A loop arginine stands out in a mostly helical, leucine-rich site on the target, a V4R-domain hydrocarbon binding protein from Syntrophoarchaeum.

Target: MLELYGSGLLLKTLMDVVADVCGPKEANRIAYKAGEEIGARVTDKLLPETDPEKALRTLAEYVRPYLYIQVKRKKESGGVTEFEVSYPRCMIRTISRGAVPGPLCRAKAGWIESALMGMTGLQVKMETDRIQADKNICYGRIIFG

Starting 63-residue minibinder: NFYDKFEERIKNLPDVSEEEKKRFLKSWKKIKKKILKIFKESEEAYKKPGFFIELMKEIVSLL

Co-folded model of the target and the binder:
Amino acid sequence: MLELYGSGLLLKTLMDVVADVCGPKEANRIAYKAGEEIGARVTDKLLPETDPEKALRTLAEYVRPYLYIQVKRKKESGGVTEFEVSYPRCMIRTISRGAVPGPLCRAKAGWIESALMGMTGLQVKMETDRIQADKNICYGRIIFG
Amino acid sequence: NFYDKFEERIKNLPDVSEEEKKRFLKSWKKIKKKILKIFKESEEAYKKPGFFIELMKEIVSLL
């Protein structure tokens, strides 16, 4: 348990101070950019996968120690593939003690978008729809195309 | 300054043992030294967005 908090607490503390020094908007921008850059590195370890669903499931297994991505529904329309997802376990929510959303949630978005884009070659957008920190779950969508 | 604020926040983390705080500060010291060399030890390095991006990348490498 404490090791799960280890480097995560450093990240949380860093972003709290960045928000204090630069403001919350700039902290969000910085976190998102860092997430993008870090997410690109995971594609050095995962094989290319052009099918959006297989790519998402592969990534979900890869990140399972840190983030549980539960795919609820798939929608396809006009070349766009959308997955409704939930996050019943999330290290960010845990280290933040439920104080979400914050800059690390933006880093998560950048990370996931960059990793899935690297795997599929498709444009990827992650949206957060609902946060229920008191019930230990968040809901969102991951959109390819 | 930013470095002092960050270290003070770590020292005051709630529900974290003193042993764990010491471990965090030791890791931070190594990361701080590395990042400052990248930015040529500029006194205003922390004002550049790239500085924080590199810090996040180094901290994530500990995960």
């Amino acid at each position: 348990m404490l090791e799960l908090y280890g480097s995560g607490l450093l990240l949380k503390t860093l972003m709290d101070v960045v928000a204090d020094v630069c403001g919350p908007k700039e902290a969000n921008r910085i976190a998102y950019k860092a997430g993008e850059e870090i997410g690109a590195r995971v594609t050095d370890k995962l094989l290319p996968e052009t099918d959006p669903e297989k790519a998402l499931r592969t990534l979900a297994e890869y990140v399972r120690p840190y983030l549980y991505i539960q795919v609820k529904r798939k929608k396809e329309s006009g070349g766009v593939t959308e997955f409704e997802v939930s996050y019943p376990r999330c290290m960010i929510r845990t280290i933040s003690r439920g104080a979400v959303p914050g800059p690390l949630c933006r880093a998560k978005a950048g990370w996931i978008e960059s990793a899935l884009m690297g795997m599929t070659g498709l444009q990827v957008k992650m949206e957060t729809d609902r946060i229920q920190a008191d019930k230990n779950i968040c809901y969102g969508r991951i959109i390819f195309g | 300054n930013f470095y002092d604020k960050f270290e003070e926040r770590i020292k005051n983390l709630p529900d974290v043992s003193e042993e764990e705080k010491k471990r965090f500060l030791k890791s931070w010291k190594k990361i701080k030294k590395k990042i400052l060399k990248i930015f040529k030890e500029s006194e205003e390095a922390y004002k550049k967005p790239g500085f924080f991006i590199e810090l996040m990348k180094e901290i994530v490498s500990l995960l």

Structures and binding outcomes alike are predictions drawn from modelled interfaces, not measurements. Each mutant alters the current lead, initially the starting binder, and is compared with it.

## Mutant 1

Assume F2→L and E20→W are introduced. Is binding predicted to drop?

Prediction: Yes, it drops. F2 in helix 1 rests on target L14 and V17, while E20 grazes target L2. The mutant has no reliable pose to explain the loss.

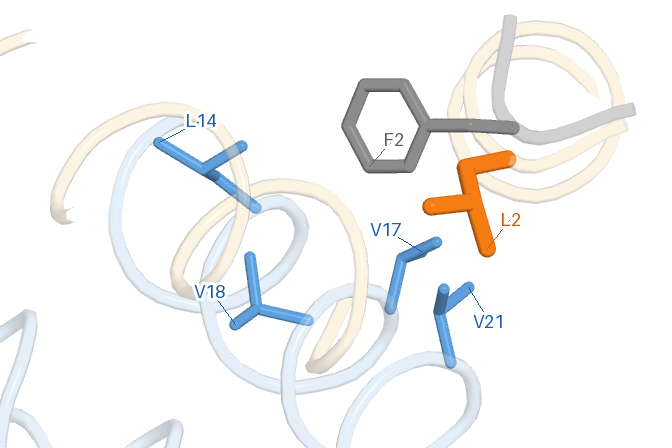
F2→L overlaid on the earlier pose near target L14 and V17, with the old side chain gray, the new orange and target residues blue. Throughout, dashed lines are the polar contacts of just the one model drawn; only those that persist from model to model count as bonds in the text.

## Mutant 2

Does the F2→V, F6→Y mutant retain less predicted affinity?

Prediction: Yes, less. Both phenylalanines cover target L14 and V17. Shrinking one and adding a hydroxyl to the other may spoil this greasy patch, though the mutant's placement is uncertain.

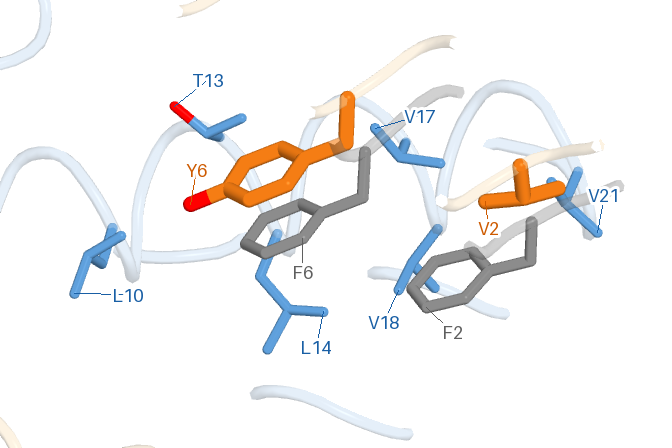
F2→V and F6→Y on the earlier pose, near target L14 and V17.

## Mutant 3

Is F2→D with L13→A better, worse or a tie?

Prediction: Worse, with no dependable pose. Loop residue L13 only brushes target T13, whereas aspartate would put a charge against target L14 and V17, a plausible cost.

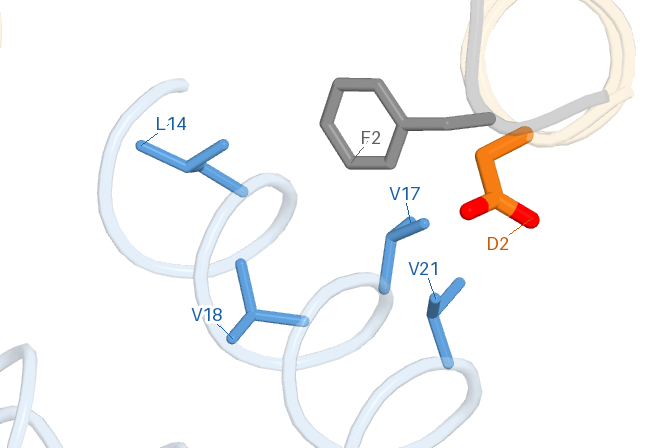
F2→D on the earlier pose, near target L14 and V17.

## Mutant 4

Do S27→Y and I59→Y push modelled affinity up or down?

Prediction: Neither, it seems. Y27 in helix 2 packs against target L10. In helix 3, Y59 trades target L10 and L14 for L4, S7 and G8, keeping L11. The binder shifts and F52 loses target V18 and I30, perhaps cancelling the gains.

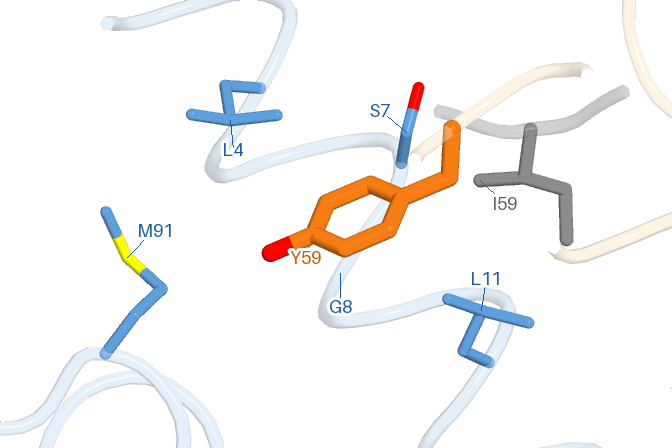
I59→Y near target L4, S7, G8 and L11, with the old binder on the new pose.

## Mutant 5

Should F6→L with F24→Y bind better or worse in the model?

Prediction: About the same. L6 keeps target T13, L14 and V17, suggesting that this patch needs no aromatic ring. Y24 in helix 2 keeps target G6 and L9 but loses L10.

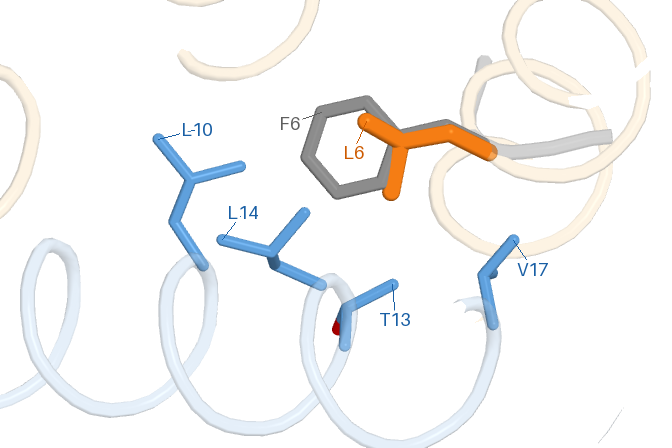
F6→L beside target T13, L14 and V17.

## Mutant 6

Do R9→F and E20→L make a weaker predicted binder?

Prediction: Yes, weaker, and its position is unresolved. R9 in helix 1 forms salt bridges with target D16 and D20, which phenylalanine cannot replace.

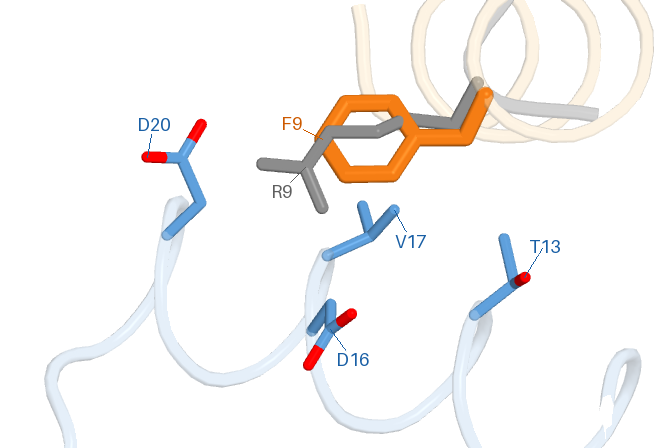
R9→F beside target D16 and D20.

## Mutant 7

Suppose F52→V and L63→F are made. Is binding expected to fall?

Prediction: No, it stays level. V52 in helix 3 keeps target V18 and I30 but loses C22. Terminal L63 touches target S7 and hydrogen-bonds through the backbone to Y66; F63 spreads across target L4, S7, G8, L11, Y66 and M91. Gain and loss may balance.

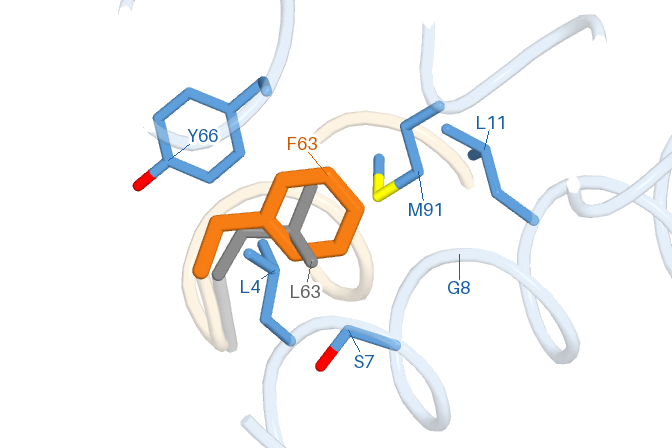
L63→F among target L4, L11, Y66 and M91.

## Mutant 8

Does the I10→T, M56→W mutant hold less computed affinity?

Prediction: Yes, less, without a trustworthy pose. I10 skims target L10 and T13, but M56 in helix 3 nestles among target L11, L14, M15, A31 and A34. Rigid tryptophan may be too large there.

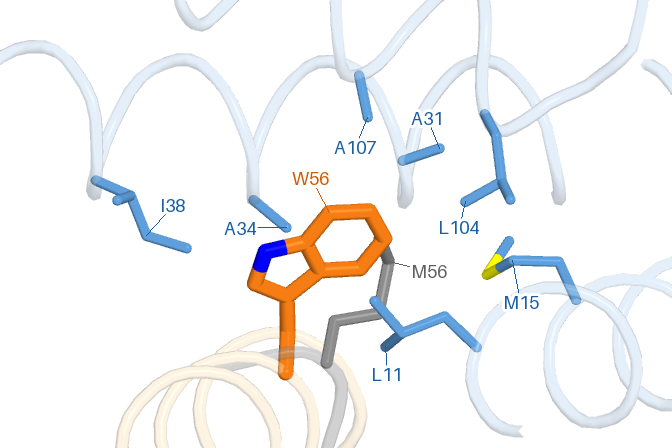
M56→W among target L11, M15, A31 and A34.

## Mutant 9

How would you tag F24→M with K48→N: better, worse or tie?

Prediction: Far better, and this becomes the current lead. M24 keeps target L9 and L10 while releasing G6, and binder F6, R9 and V16 gain contacts. Loop position 48 has no steady contact either way. Flexible methionine may let the helices settle, though neither change is tested alone.

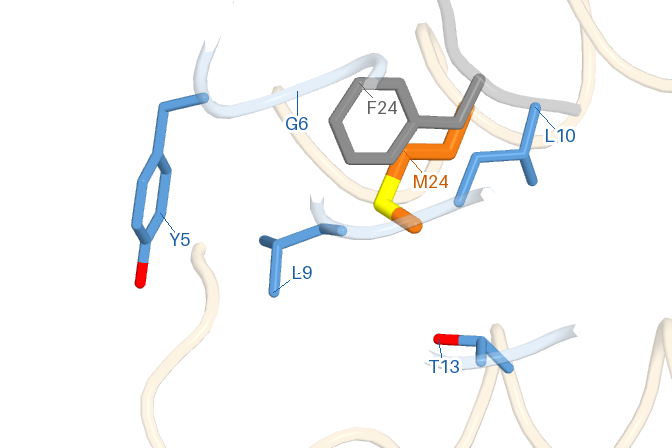
F24→M beside target G6, L9 and L10.

## Mutant 10

Which way do F52→Q, L55→Y, M56→L and L63→E move predicted affinity?

Prediction: Far down, leaving no credible pose. All four original residues meet hydrophobic target side chains, including V18, L14, L11 and M91. Polar glutamine and charged glutamate probably suit that surface poorly.

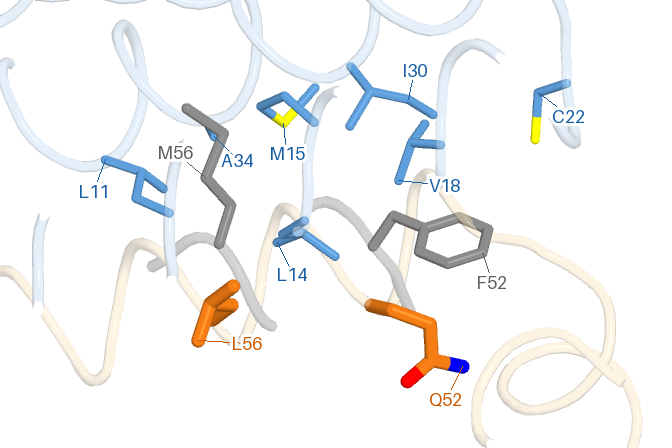
F52→Q and M56→L on the earlier pose, near target V18, I30 and L11.

## Mutant 11

Is M24→N with F52→W expected to bind better or worse?

Prediction: Far worse. W52 adds target L14, V17 and V21 to the old contacts, but polar N24 loses target L9, and I53 leaves target I30. More contact at one position guarantees nothing overall.

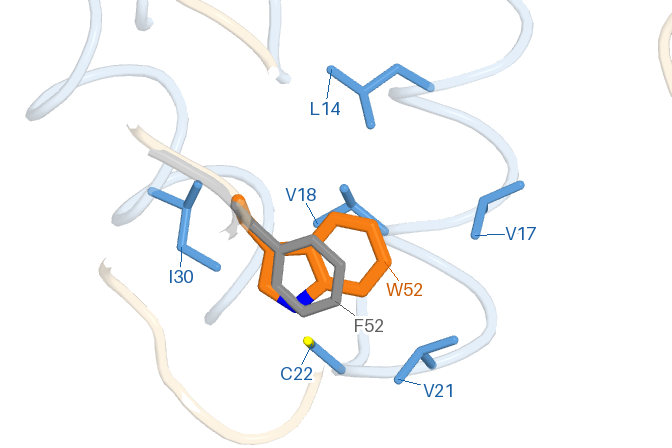
F52→W among target V17, V18, V21 and I30.

## Mutant 12

Would R9→K, D15→S, F52→H and L63→N weaken modelled binding?

Prediction: Yes, greatly. K9 preserves the salt bridge to target D20, and S15 hydrogen-bonds to target R97. However, H52 loses target C22, and N63 loses target S7 and M91. Reduced hydrophobic cover is a likely cause.

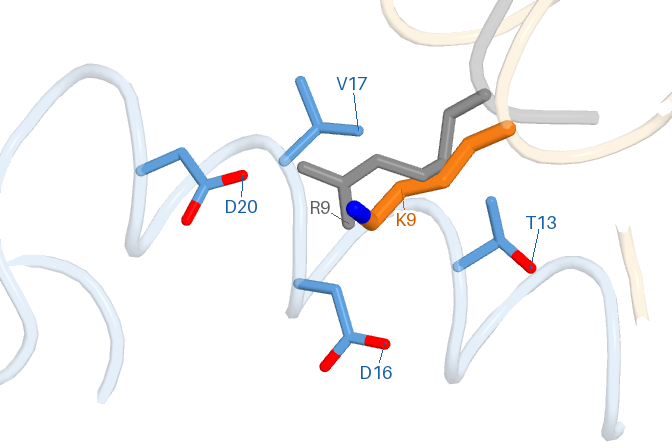
R9→K beside target T13, D16 and D20.

## Mutant 13

Assume P14→A and M24→I are introduced. Is binding predicted to drop?

Prediction: Yes, sharply. Loop residue A14 gains a backbone hydrogen bond to target R97, and I24 adds target G6. Binder V16 and M56 lose target L9 and M15, respectively. Branching at 24 or a looser loop could matter, since contacts hardly explain so large a fall.

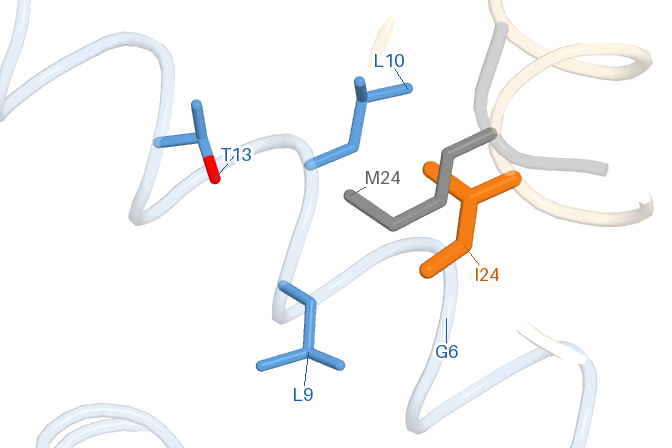
M24→I beside target G6, L9 and L10.

## Mutant 14

Does the K5→L, S27→A mutant retain less predicted affinity?

Prediction: No, it holds more and becomes the current lead. Position 5 still only grazes target V17 and V21, and position 27 exchanges a faint touch on target L10 for one on L2. Contacts do not explain the gain; alanine may stabilize helix 2.

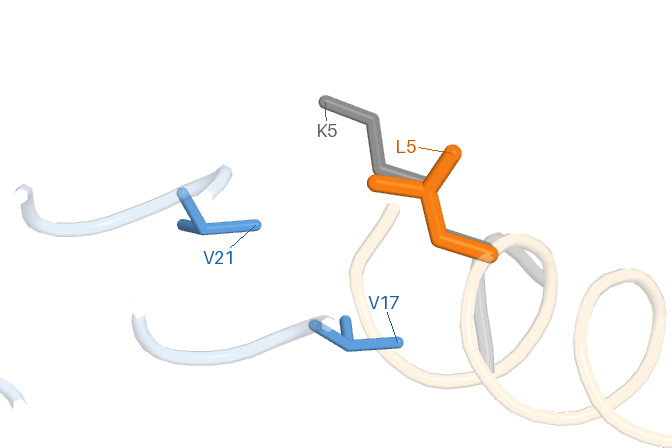
K5→L near target V17 and V21.

## Mutant 15

Are R23→L, S42→E, F52→Y and L55→I together better, worse or a tie?

Prediction: Better, so all four carry forward. In helix 2, L23 packs against target L2 and E3, where arginine made little contact. Y52 keeps target V18 and I30 but loses C22, I55 keeps target L14, and E42 makes no lasting contact. Binder E20 gains target Y5, while F2 leaves target L14 and V17. No single change can claim the improvement.

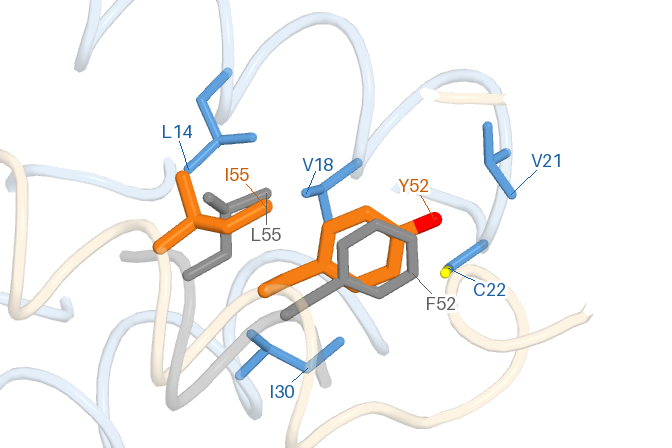
F52→Y and L55→I near target L14, V18 and I30.

## Mutant 16

Do A27→H and L62→F push computed affinity up or down?

Prediction: Down. A27 sits against target S7 in the current lead, but H27 only skims it, as does F62. Binder E20 loses target L9 and its salt bridge to R97, suggesting that helix 2 is disturbed.

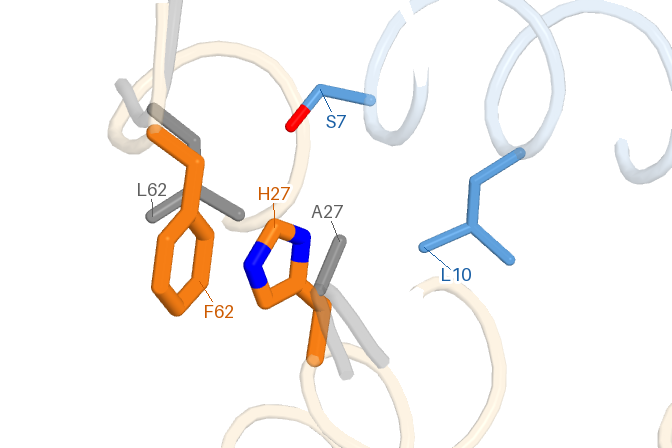
A27→H and L62→F near target S7 and L10.

## Mutant 17

Should M24→V with M56→Y bind better or worse in the model?

Prediction: Worse. V24 swaps target G6 for L10. Y56 reaches target I38, L104 and A107 but gives up A31. Binder F6, E20 and L23 each lose a contact, so the extra reach may compromise the fit elsewhere.

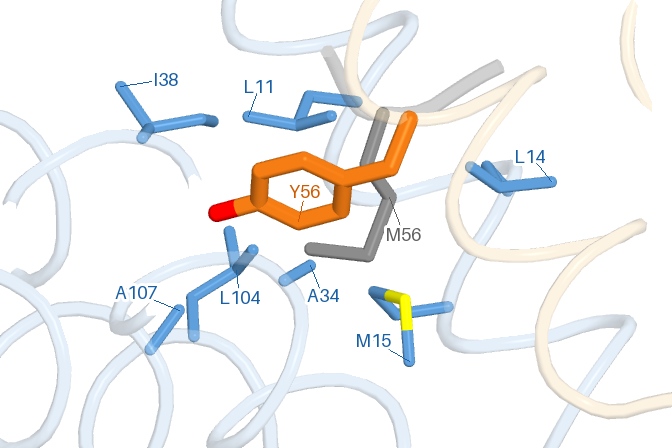
M56→Y among target I38, L104 and A107.

## Mutant 18

Do L13→P and L62→I make a weaker predicted binder?

Prediction: Yes, much weaker. I62 gains packing against target S7, but P13 loses leucine's hold on target T13. Proline may reshape the loop, as nearby L23 and M24 also lose contacts.

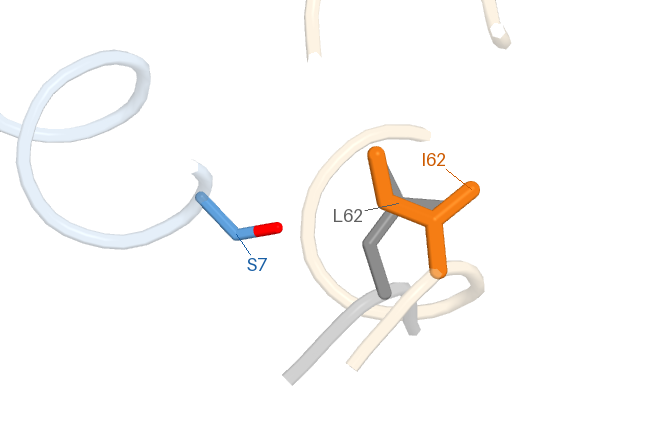
L62→I beside target S7.

## Mutant 19

Suppose K26→Y and A27→L are made. Is binding expected to fall?

Prediction: Yes, it falls. Y26 forfeits lysine's salt bridge to target E3, and L27 touches target G6 instead of S7. Binder E20 also loses its bridge to target R97. Lost charge pairing plausibly contributes.

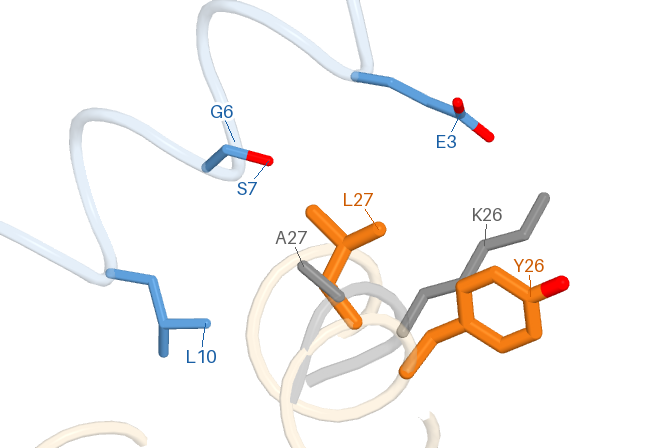
K26→Y and A27→L near target E3, G6 and S7.

## What the target wants

The best design is mutant 15, which also carries the changes of mutants 9 and 14 and is predicted to bind far better than the start.

Final binder: NFYDLFEERIKNLPDVSEEEKKLMLKAWKKIKKKILKIFKEEEEAYKNPGFYIEIMKEIVSLL

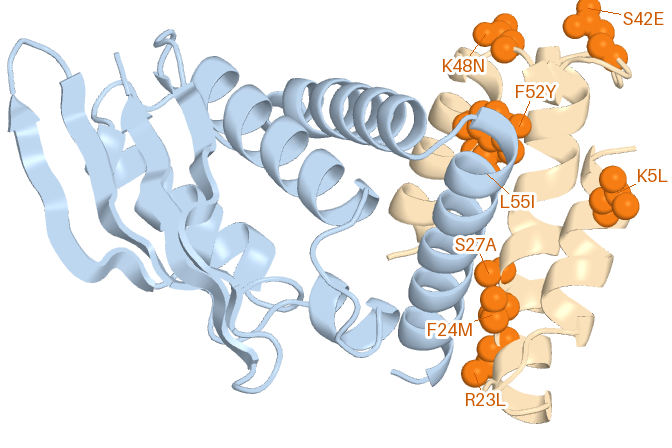
The final complex, with the target pale blue, the binder pale orange and side chains that differ from the start as orange spheres.

Because changes always come in groups, preferences at single positions are inferences. The predictions favor a hydrophobic helix 3: methionine at 56 among target L11, L14, M15, A31 and A34, phenylalanine or tyrosine at 52 against target V18 and I30, and nonpolar residues at 55, 59, 60 and 63. Phenylalanine or leucine at 6 covers target L14 and V17.

In helix 2, they favor leucine at 23, flexible methionine at 24 against target G6 and L9, and alanine at 27 beside target S7. Charge pairs complete the modelled interface: binder R9 with target D20, E20 with target R97, K26 and K30 with target E3, and K57 with target E37.

They disfavor combinations that replace M24 or M56 in the later leads, put glutamine, histidine or tryptophan at 52, make 63 polar, insert proline at 13, or remove the positive charge at 9 or 26.